# Editing a minibinder against a DUF2786 protein

The target was a DUF2786 domain-containing protein from Rubrobacteraceae, possibly a single domain of the full protein. The binder was a helical miniprotein of 92 residues.

Target sequence: MSTQHGENNRSIDRDRLLKRMSDARESGDGKQVQGALEEAKRWLSDNHVGDNSVRDAQFRLLRAFPPLR

Starting binder: SEAKRLIKEAIRLLESEGLKSKEVLEEALNLLEKARELMEDEVIKFFIEILENEIQNLQKIVNGDDPDEEDIETISEQIKFIIERLKSLINQ

Predicted complex (target, then binder):
């Protein structure tokens, strides 16, 4: 019924976050980058070390952009 | 400021000892949590939080039964990058 595929919803949310981070990186917009970094921070806090793809994307964003103002 | 002193001390611990020491990671994390509570600069606080997350991830790997060398290296590189960003921010 409504939540019988909770693992699928988590995977869909991860894929959405990865796309958000990629879009932010391509846009170069500071607010989009900040929002994506905030979401990645929450994701990694909630899902610990088990997802290298999100951690790698976060690192790529941090290296690509100067410190937030 | 006390927040900057705590950040510098945490960085010193992380750089002087191996990132595989359970005690070093715990102490650095405690220092960073206290620094974040005292810090007023939102950019510095954001990077403190990122560093805290990476230390917590490394703790789980170091305390785990079968540490993955690629994960350790990846997280260590991220920690080093964040440390350099924090050094730059707190010195200016």
């Amino acid at each position: 019924m409504s939540t019988q595929h909770g693992e699928n919803n988590r995977s869909i949310d991860r894929d959405r976050l990865l796309k958000r981070m990629s879009d932010a990186r391509e846009s170069g917009d500071g607010k989009q980058v900040q929002g994506a970094l905030e979401e990645a921070k929450r994701w990694l806090s909630d899902n610990h070390v088990g997802d290298n793809s999100v951690r790698d994307a976060q690192f790529r964003l941090l290296r690509a952009f100067p410190p937030l103002r | 400021s006390e927040a900057k002193r705590l950040i510098k001390e945490a960085i010193r611990l992380l750089e002087s000892e191996g990132l595989k020491s359970k005690e070093v990671l715990e102490e650095a994390l405690n220092l960073l949590e206290k620094a974040r509570e005292l810090m007023e600069d939102e950019v510095i606080k954001f990077f403190i939080e990122i560093l805290e997350n990476e230390i917590q991830n490394l703790q789980k790997i170091v305390n785990g039964d079968d540490p993955d060398e690629e994960d350790i290296e990846t997280i260590s590189e991220q920690i080093k990058f964040i440390i350099e960003r924090l050094k730059s921010l707190i010195n200016q």

The site was largely helical, mixing nonpolar target residues (Leu37, Phe59, Leu62) with charged ones (Glu38, Lys41, Arg55), and included loops around Val49 and Pro67. The binder faced it with helices 3 and 4. Every structure and outcome described here was computed, not measured.

## R85M

The first edit, R85M in helix 4, was predicted to strengthen binding. Arg85 had hydrogen-bonded to the target backbone at Leu62 and Phe65 and rested on Pro67. Methionine kept only the proline contact, while binder Asn53 and Gln78 gained hydrogen bonds elsewhere. An uncharged chain may suit this nonpolar patch, where arginine would have to shed water. The variant became the best design so far.

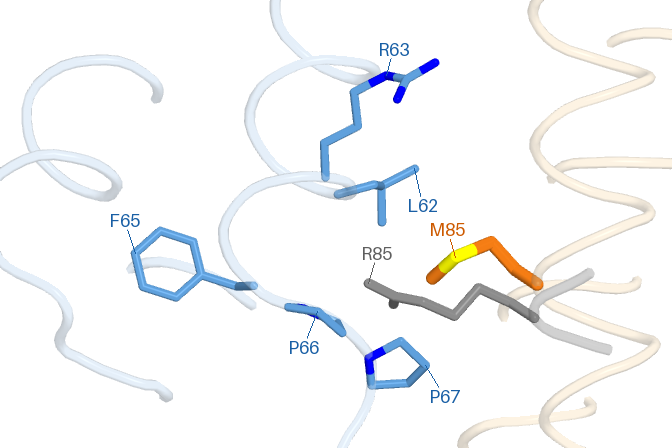
R85M near target Leu62, Phe65 and Pro67, with the old side chain gray, the new one orange and target residues blue. Only one of the repeated predictions is pictured each time, with dashes for its possible hydrogen bonds; some don't hold up in repeat predictions, and the text doesn't count them.

## F46L

F46L, in helix 3, ranked lower and was dropped. Phe46 had lain across target Leu37, Glu38 and Lys41; leucine touched Gln34 but no longer reached Lys41. The salt bridge from binder Asp41 to target Arg69 also disappeared. The broad ring probably covered this surface better.

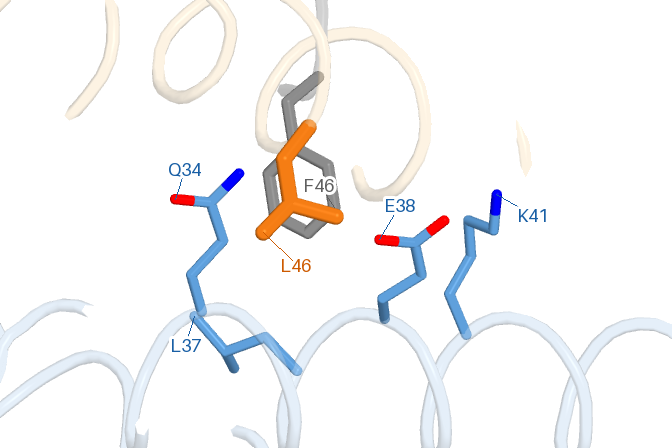
F46L beside target Gln34, Leu37, Glu38 and Lys41.

## E49R

The predicted effect of E49R, also in helix 3, was negative. Reversing the charge exchanged a salt bridge with target Lys41 for one with Glu38, and binder Phe46 lost its contact with Lys41. The two ion pairs were apparently not equivalent, and glutamate stayed.

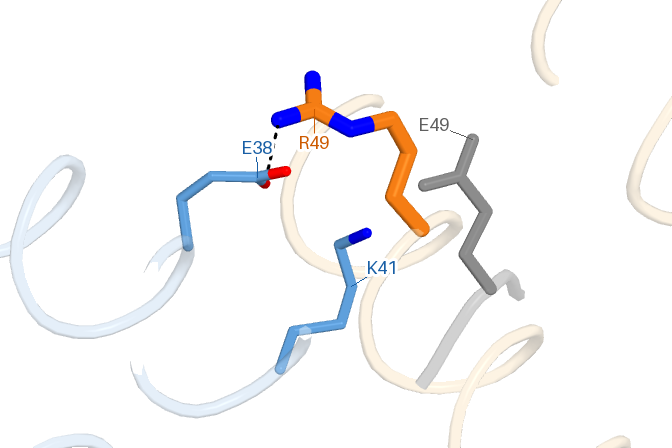
E49R with target Glu38 and Lys41.

## I44V/I75E

The pair I44V/I75E was inferior by the score. Position 44, in helix 3, only grazed target Arg69 with either residue. In helix 4, Glu75 formed a salt bridge with target Arg55, where isoleucine had packed, but binder Ile50 and Asn53 lost contacts with Lys41 and Ser45. The new ion pair may not have repaid those losses, though neither edit could be blamed alone. Both were discarded.

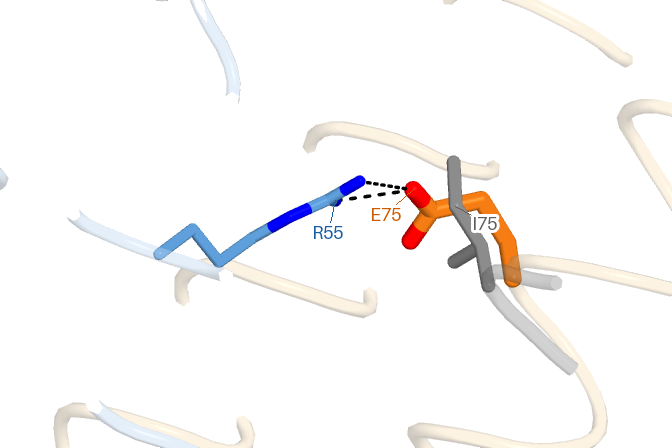
I75E near target Arg55, with the old binder laid onto the new pose.

## I75V

I75V ranked about level with the best design so far. The shorter valine gave up steady contact with target Arg55, suggesting that this packing contributed little. Without a gain, Ile75 was retained.

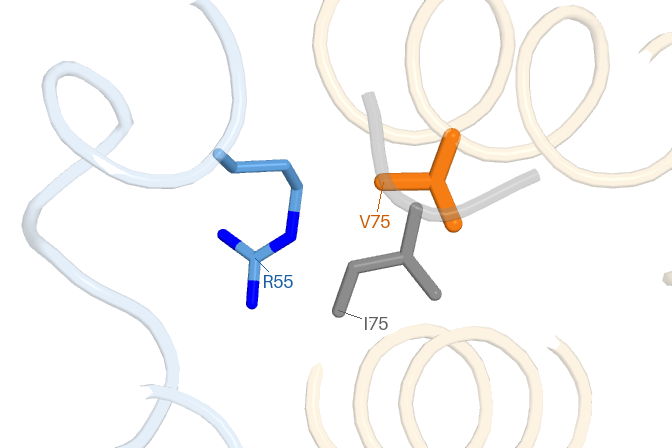
I75V and target Arg55.

## E49I

E49I was predicted to weaken binding greatly and was rejected. Isoleucine could not replace the salt bridge from Glu49 to target Lys41, and the complex could no longer be modelled with confidence. Together with E49R, this pointed to a preference for negative charge here.

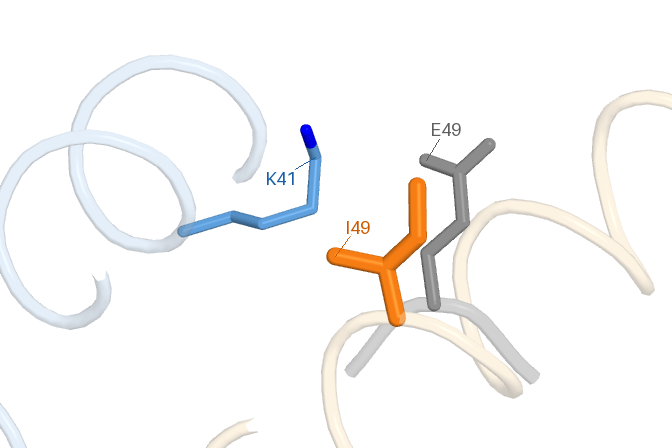
E49I next to target Lys41.

## D71R

D71R, in helix 4, ranked higher and was carried forward. Asp71 had hydrogen-bonded to target Asn52, whereas arginine merely brushed Gly50 and Asn52. The binder shifted, however: Ile50 and Glu54 reached target Phe59, and Asn53 reached Val49, at the expense of some packing on Arg55 and the salt bridge to Arg69. The benefit may have come from this new seating.

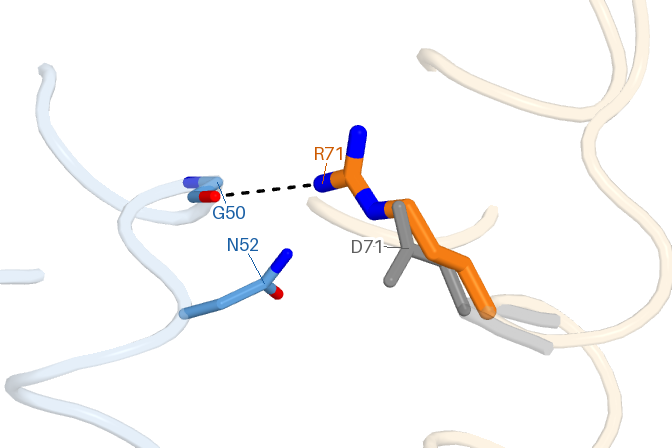
D71R near target Gly50 and Asn52, with the old binder laid onto the new pose.

## R71M

At the same position, R71M ranked far lower. Methionine settled against target Gly50, but the contacts with Phe59 and Val49 that had arrived with arginine were lost, and others formed instead. A long chain without arginine's charged tip seemed unable to hold that arrangement, so Arg71 remained.

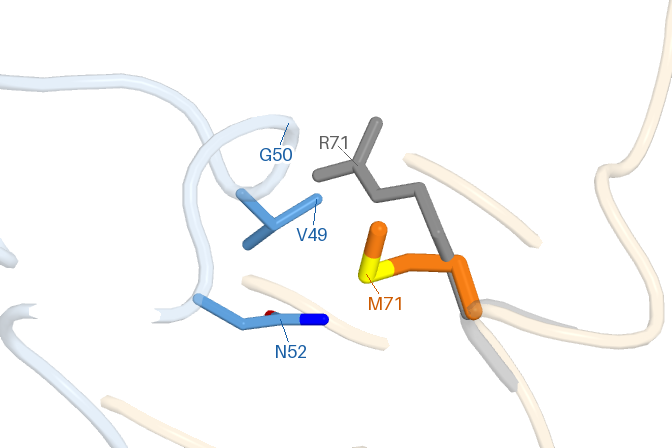
R71M near target Val49, Gly50 and Asn52, with the old binder laid onto the new pose.

## R71K/F81Q

R71K/F81Q, both in helix 4, had a strongly negative predicted effect and was dropped. No reliable pose emerged. Lysine conserved the charge at position 71, while glutamine put a polar amide where Phe81 had packed against target Phe59, Leu62 and Arg63. Losing that nonpolar cover was a plausible cause, but the edits were not tested separately.

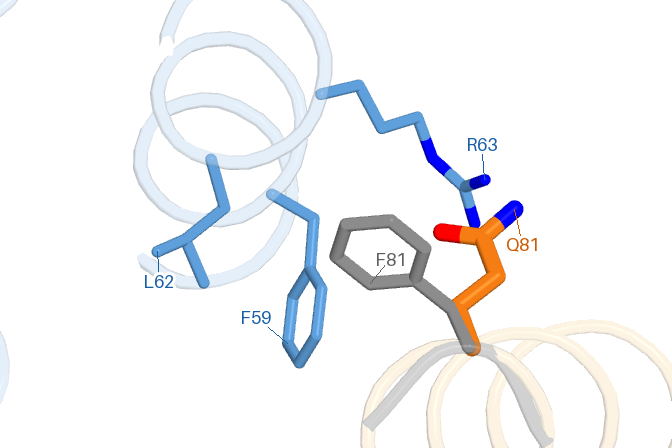
F81Q by target Phe59, Leu62 and Arg63, with the variant laid onto the earlier design's pose.

## N57Q/Q78R

The variant N57Q/Q78R was far inferior by the score. In helix 3, Asn57 had hydrogen-bonded to the backbone of target Val49; glutamine leaned on Arg55 instead. In helix 4, Arg78 gained a salt bridge to target Asp56 but replaced a hydrogen bond to Arg55 with a close approach of like charges. Repulsion may have contributed, as may binder contacts lost at Lys41 and Ser45. Neither edit was kept.

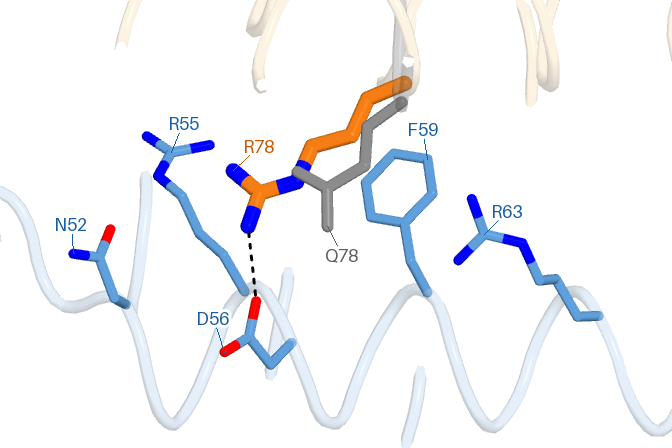
Q78R among target Asn52, Arg55, Asp56 and Phe59.

## E49D/R71T

E49D/R71T was predicted to weaken binding sharply and was set aside. Asp49 preserved both the packing and the salt bridge with target Lys41. Thr71 sat against Gly50, and binder Ile50 and Asn53 left Phe59 and Val49. The resemblance to R71M cast suspicion on the loss of arginine, without clearing the shorter acid.

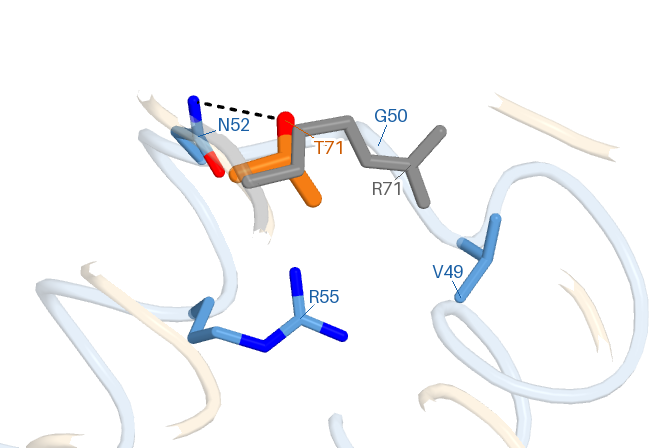
R71T near target Val49, Gly50 and Asn52, with the old binder laid onto the new pose.

## F46P

F46P ranked much lower and was rejected. The ring that had covered target Leu37, Glu38 and Lys41 was gone, and the binder's placement became uncertain. Proline also lacks a backbone amide hydrogen, so it may have distorted helix 3.

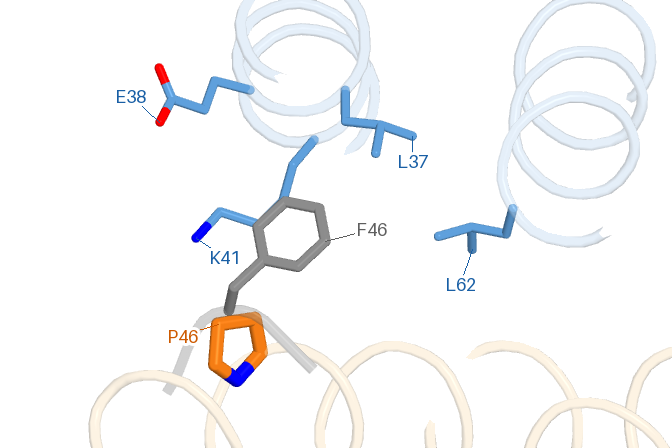
F46P facing target Leu37, Glu38 and Lys41.

## F47L/I82L

F47L/I82L was superior by the score and became the best design so far. In helix 3, Leu47 kept the contact with target Pro67 but gave up Leu62; in helix 4, Leu82 packed on Phe59 as isoleucine had. Binder Val43 and Met85 gained contacts with Pro67 and Pro66, and Ile50 moved from Phe59 to Gln58. The reshaped nonpolar face may have fitted better, although neither leucine could be credited alone.

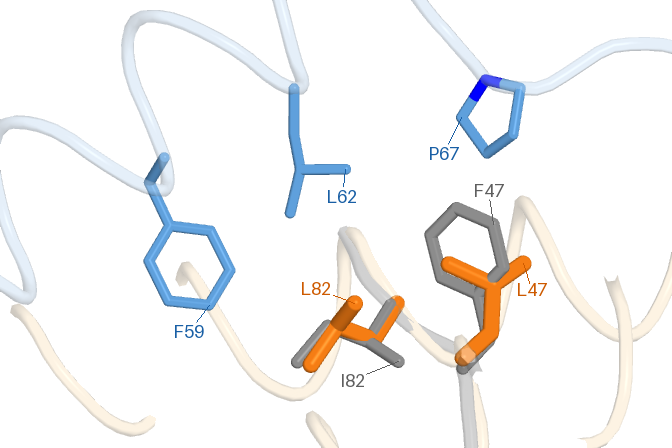
F47L/I82L with target Phe59, Leu62 and Pro67.

## N57A

N57A was predicted to strengthen binding and was adopted. Alanine surrendered the hydrogen bond to the backbone of target Val49, yet packed against both Val49 and Arg55. Binder Ile50 regained Phe59 and Asn53 hydrogen-bonded to Ser45, while Glu54 and Gln78 lost polar links to Arg55. A small, helix-favoring residue may have let the surfaces fit more closely.

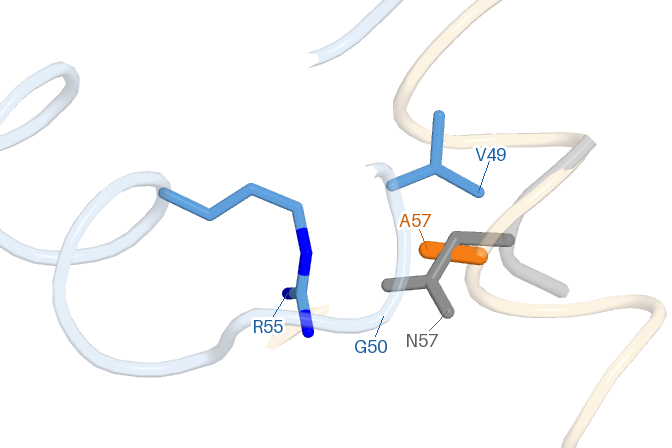
N57A beside target Val49, Gly50 and Arg55.

## R71L

The predicted effect of R71L was negative. By this stage Arg71, although close to target Arg55, made a hydrogen bond with Asn52 and a salt bridge with Asp56. Leucine offered only packing on Asn52, and binder Ile50 lost Leu62. The polar links apparently outweighed the nearby like charge, and arginine was kept.

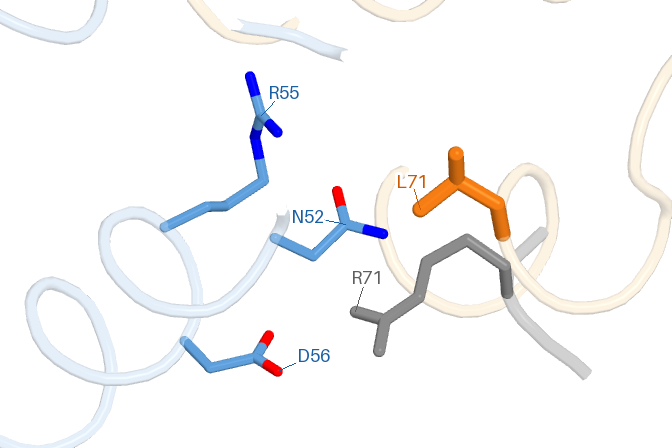
R71L with target Asn52, Arg55 and Asp56.

## I44L/L82H

I44L/L82H ranked far lower and was discarded. The prediction gave no trustworthy arrangement of the two chains. Ile44 had scarcely reached target Arg69, whereas Leu82 had packed on Phe59. A polar histidine against that ring was the likelier problem, though an effect of Leu44 on the binder's fold could not be excluded.

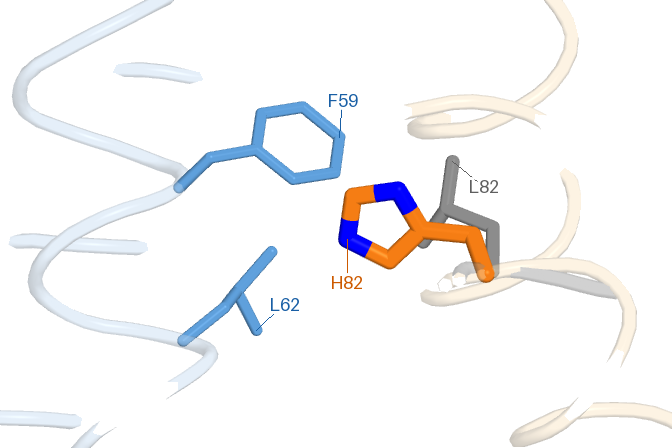
L82H near target Phe59 and Leu62, with the variant laid onto the earlier design's pose.

## V43I/Q56W

V43I/Q56W, both in helix 3, left predicted binding essentially unchanged. Ile43 touched target Pro67 and Trp56 touched Val49, just as their predecessors had. The extra bulk found no new partners, and the pair was not adopted.

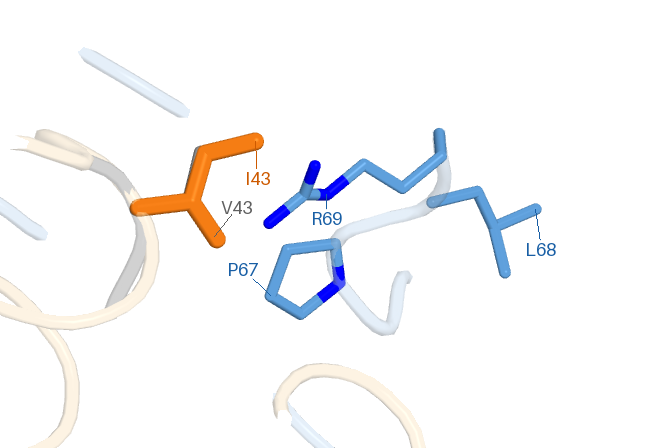
V43I near target Pro67, Leu68 and Arg69.

## F81L

F81L was about equal by the score and was not taken forward. Leucine held on to target Phe59 and Arg63 but lost Leu62, which binder Met85 picked up. An aromatic ring thus seemed dispensable here, at least when another nonpolar residue took its place.

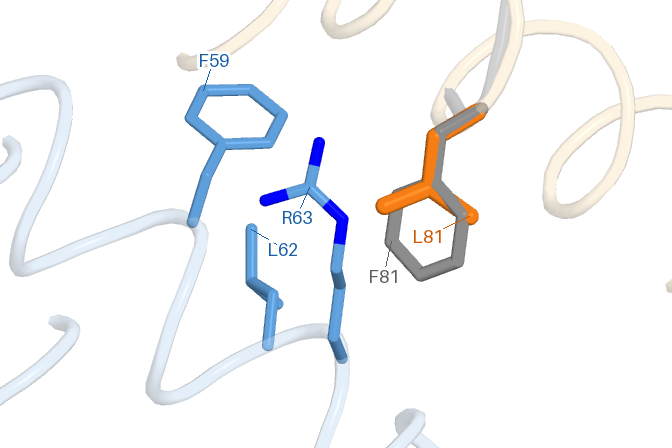
F81L against target Phe59, Leu62 and Arg63.

## What the target wants from a binder

The best design overall carried F47L/N57A/D71R/I82L/R85M. It ranked far higher than the start, and its interface was predicted with confidence.

Final binder: SEAKRLIKEAIRLLESEGLKSKEVLEEALNLLEKARELMEDEVIKFLIEILENEIQALQKIVNGDDPDEERIETISEQIKFLIEMLKSLINQ

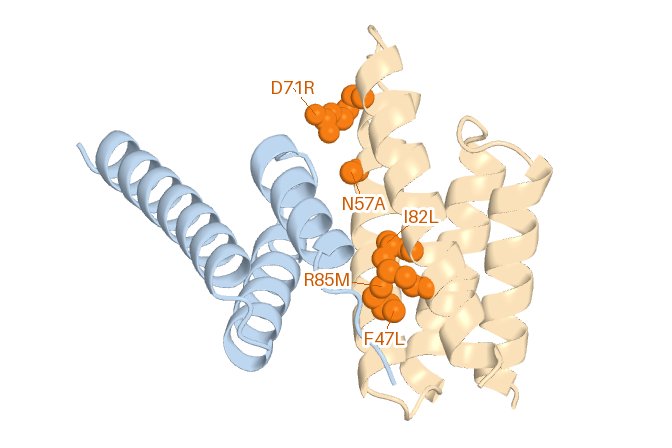
The final complex, with the target pale blue, the binder pale orange and the side chains that differ from the start as orange spheres.

The predictions favored a nonpolar face over target Phe59, Leu62 and Pro67, supplied by binder Leu47, Ile50, Phe81, Leu82 and Met85, with leucine tolerated at position 81. Around target Lys41, they favored an aromatic ring at binder position 46 and glutamate at 49. Near target Val49, Asn52 and Asp56, they favored a small alanine at 57 and arginine at 71, whose every replacement, alone or paired, ranked lower.

They argued against leucine or proline at 46 and against removing or reversing the charge at 49. Less certainly, since the edits came in pairs, they disfavored polar residues at 81 and 82 and arginine at 78, beside target Arg55. Extra bulk at 43 and 56 brought nothing, and a new salt bridge did not assure a better rank when the surrounding packing suffered.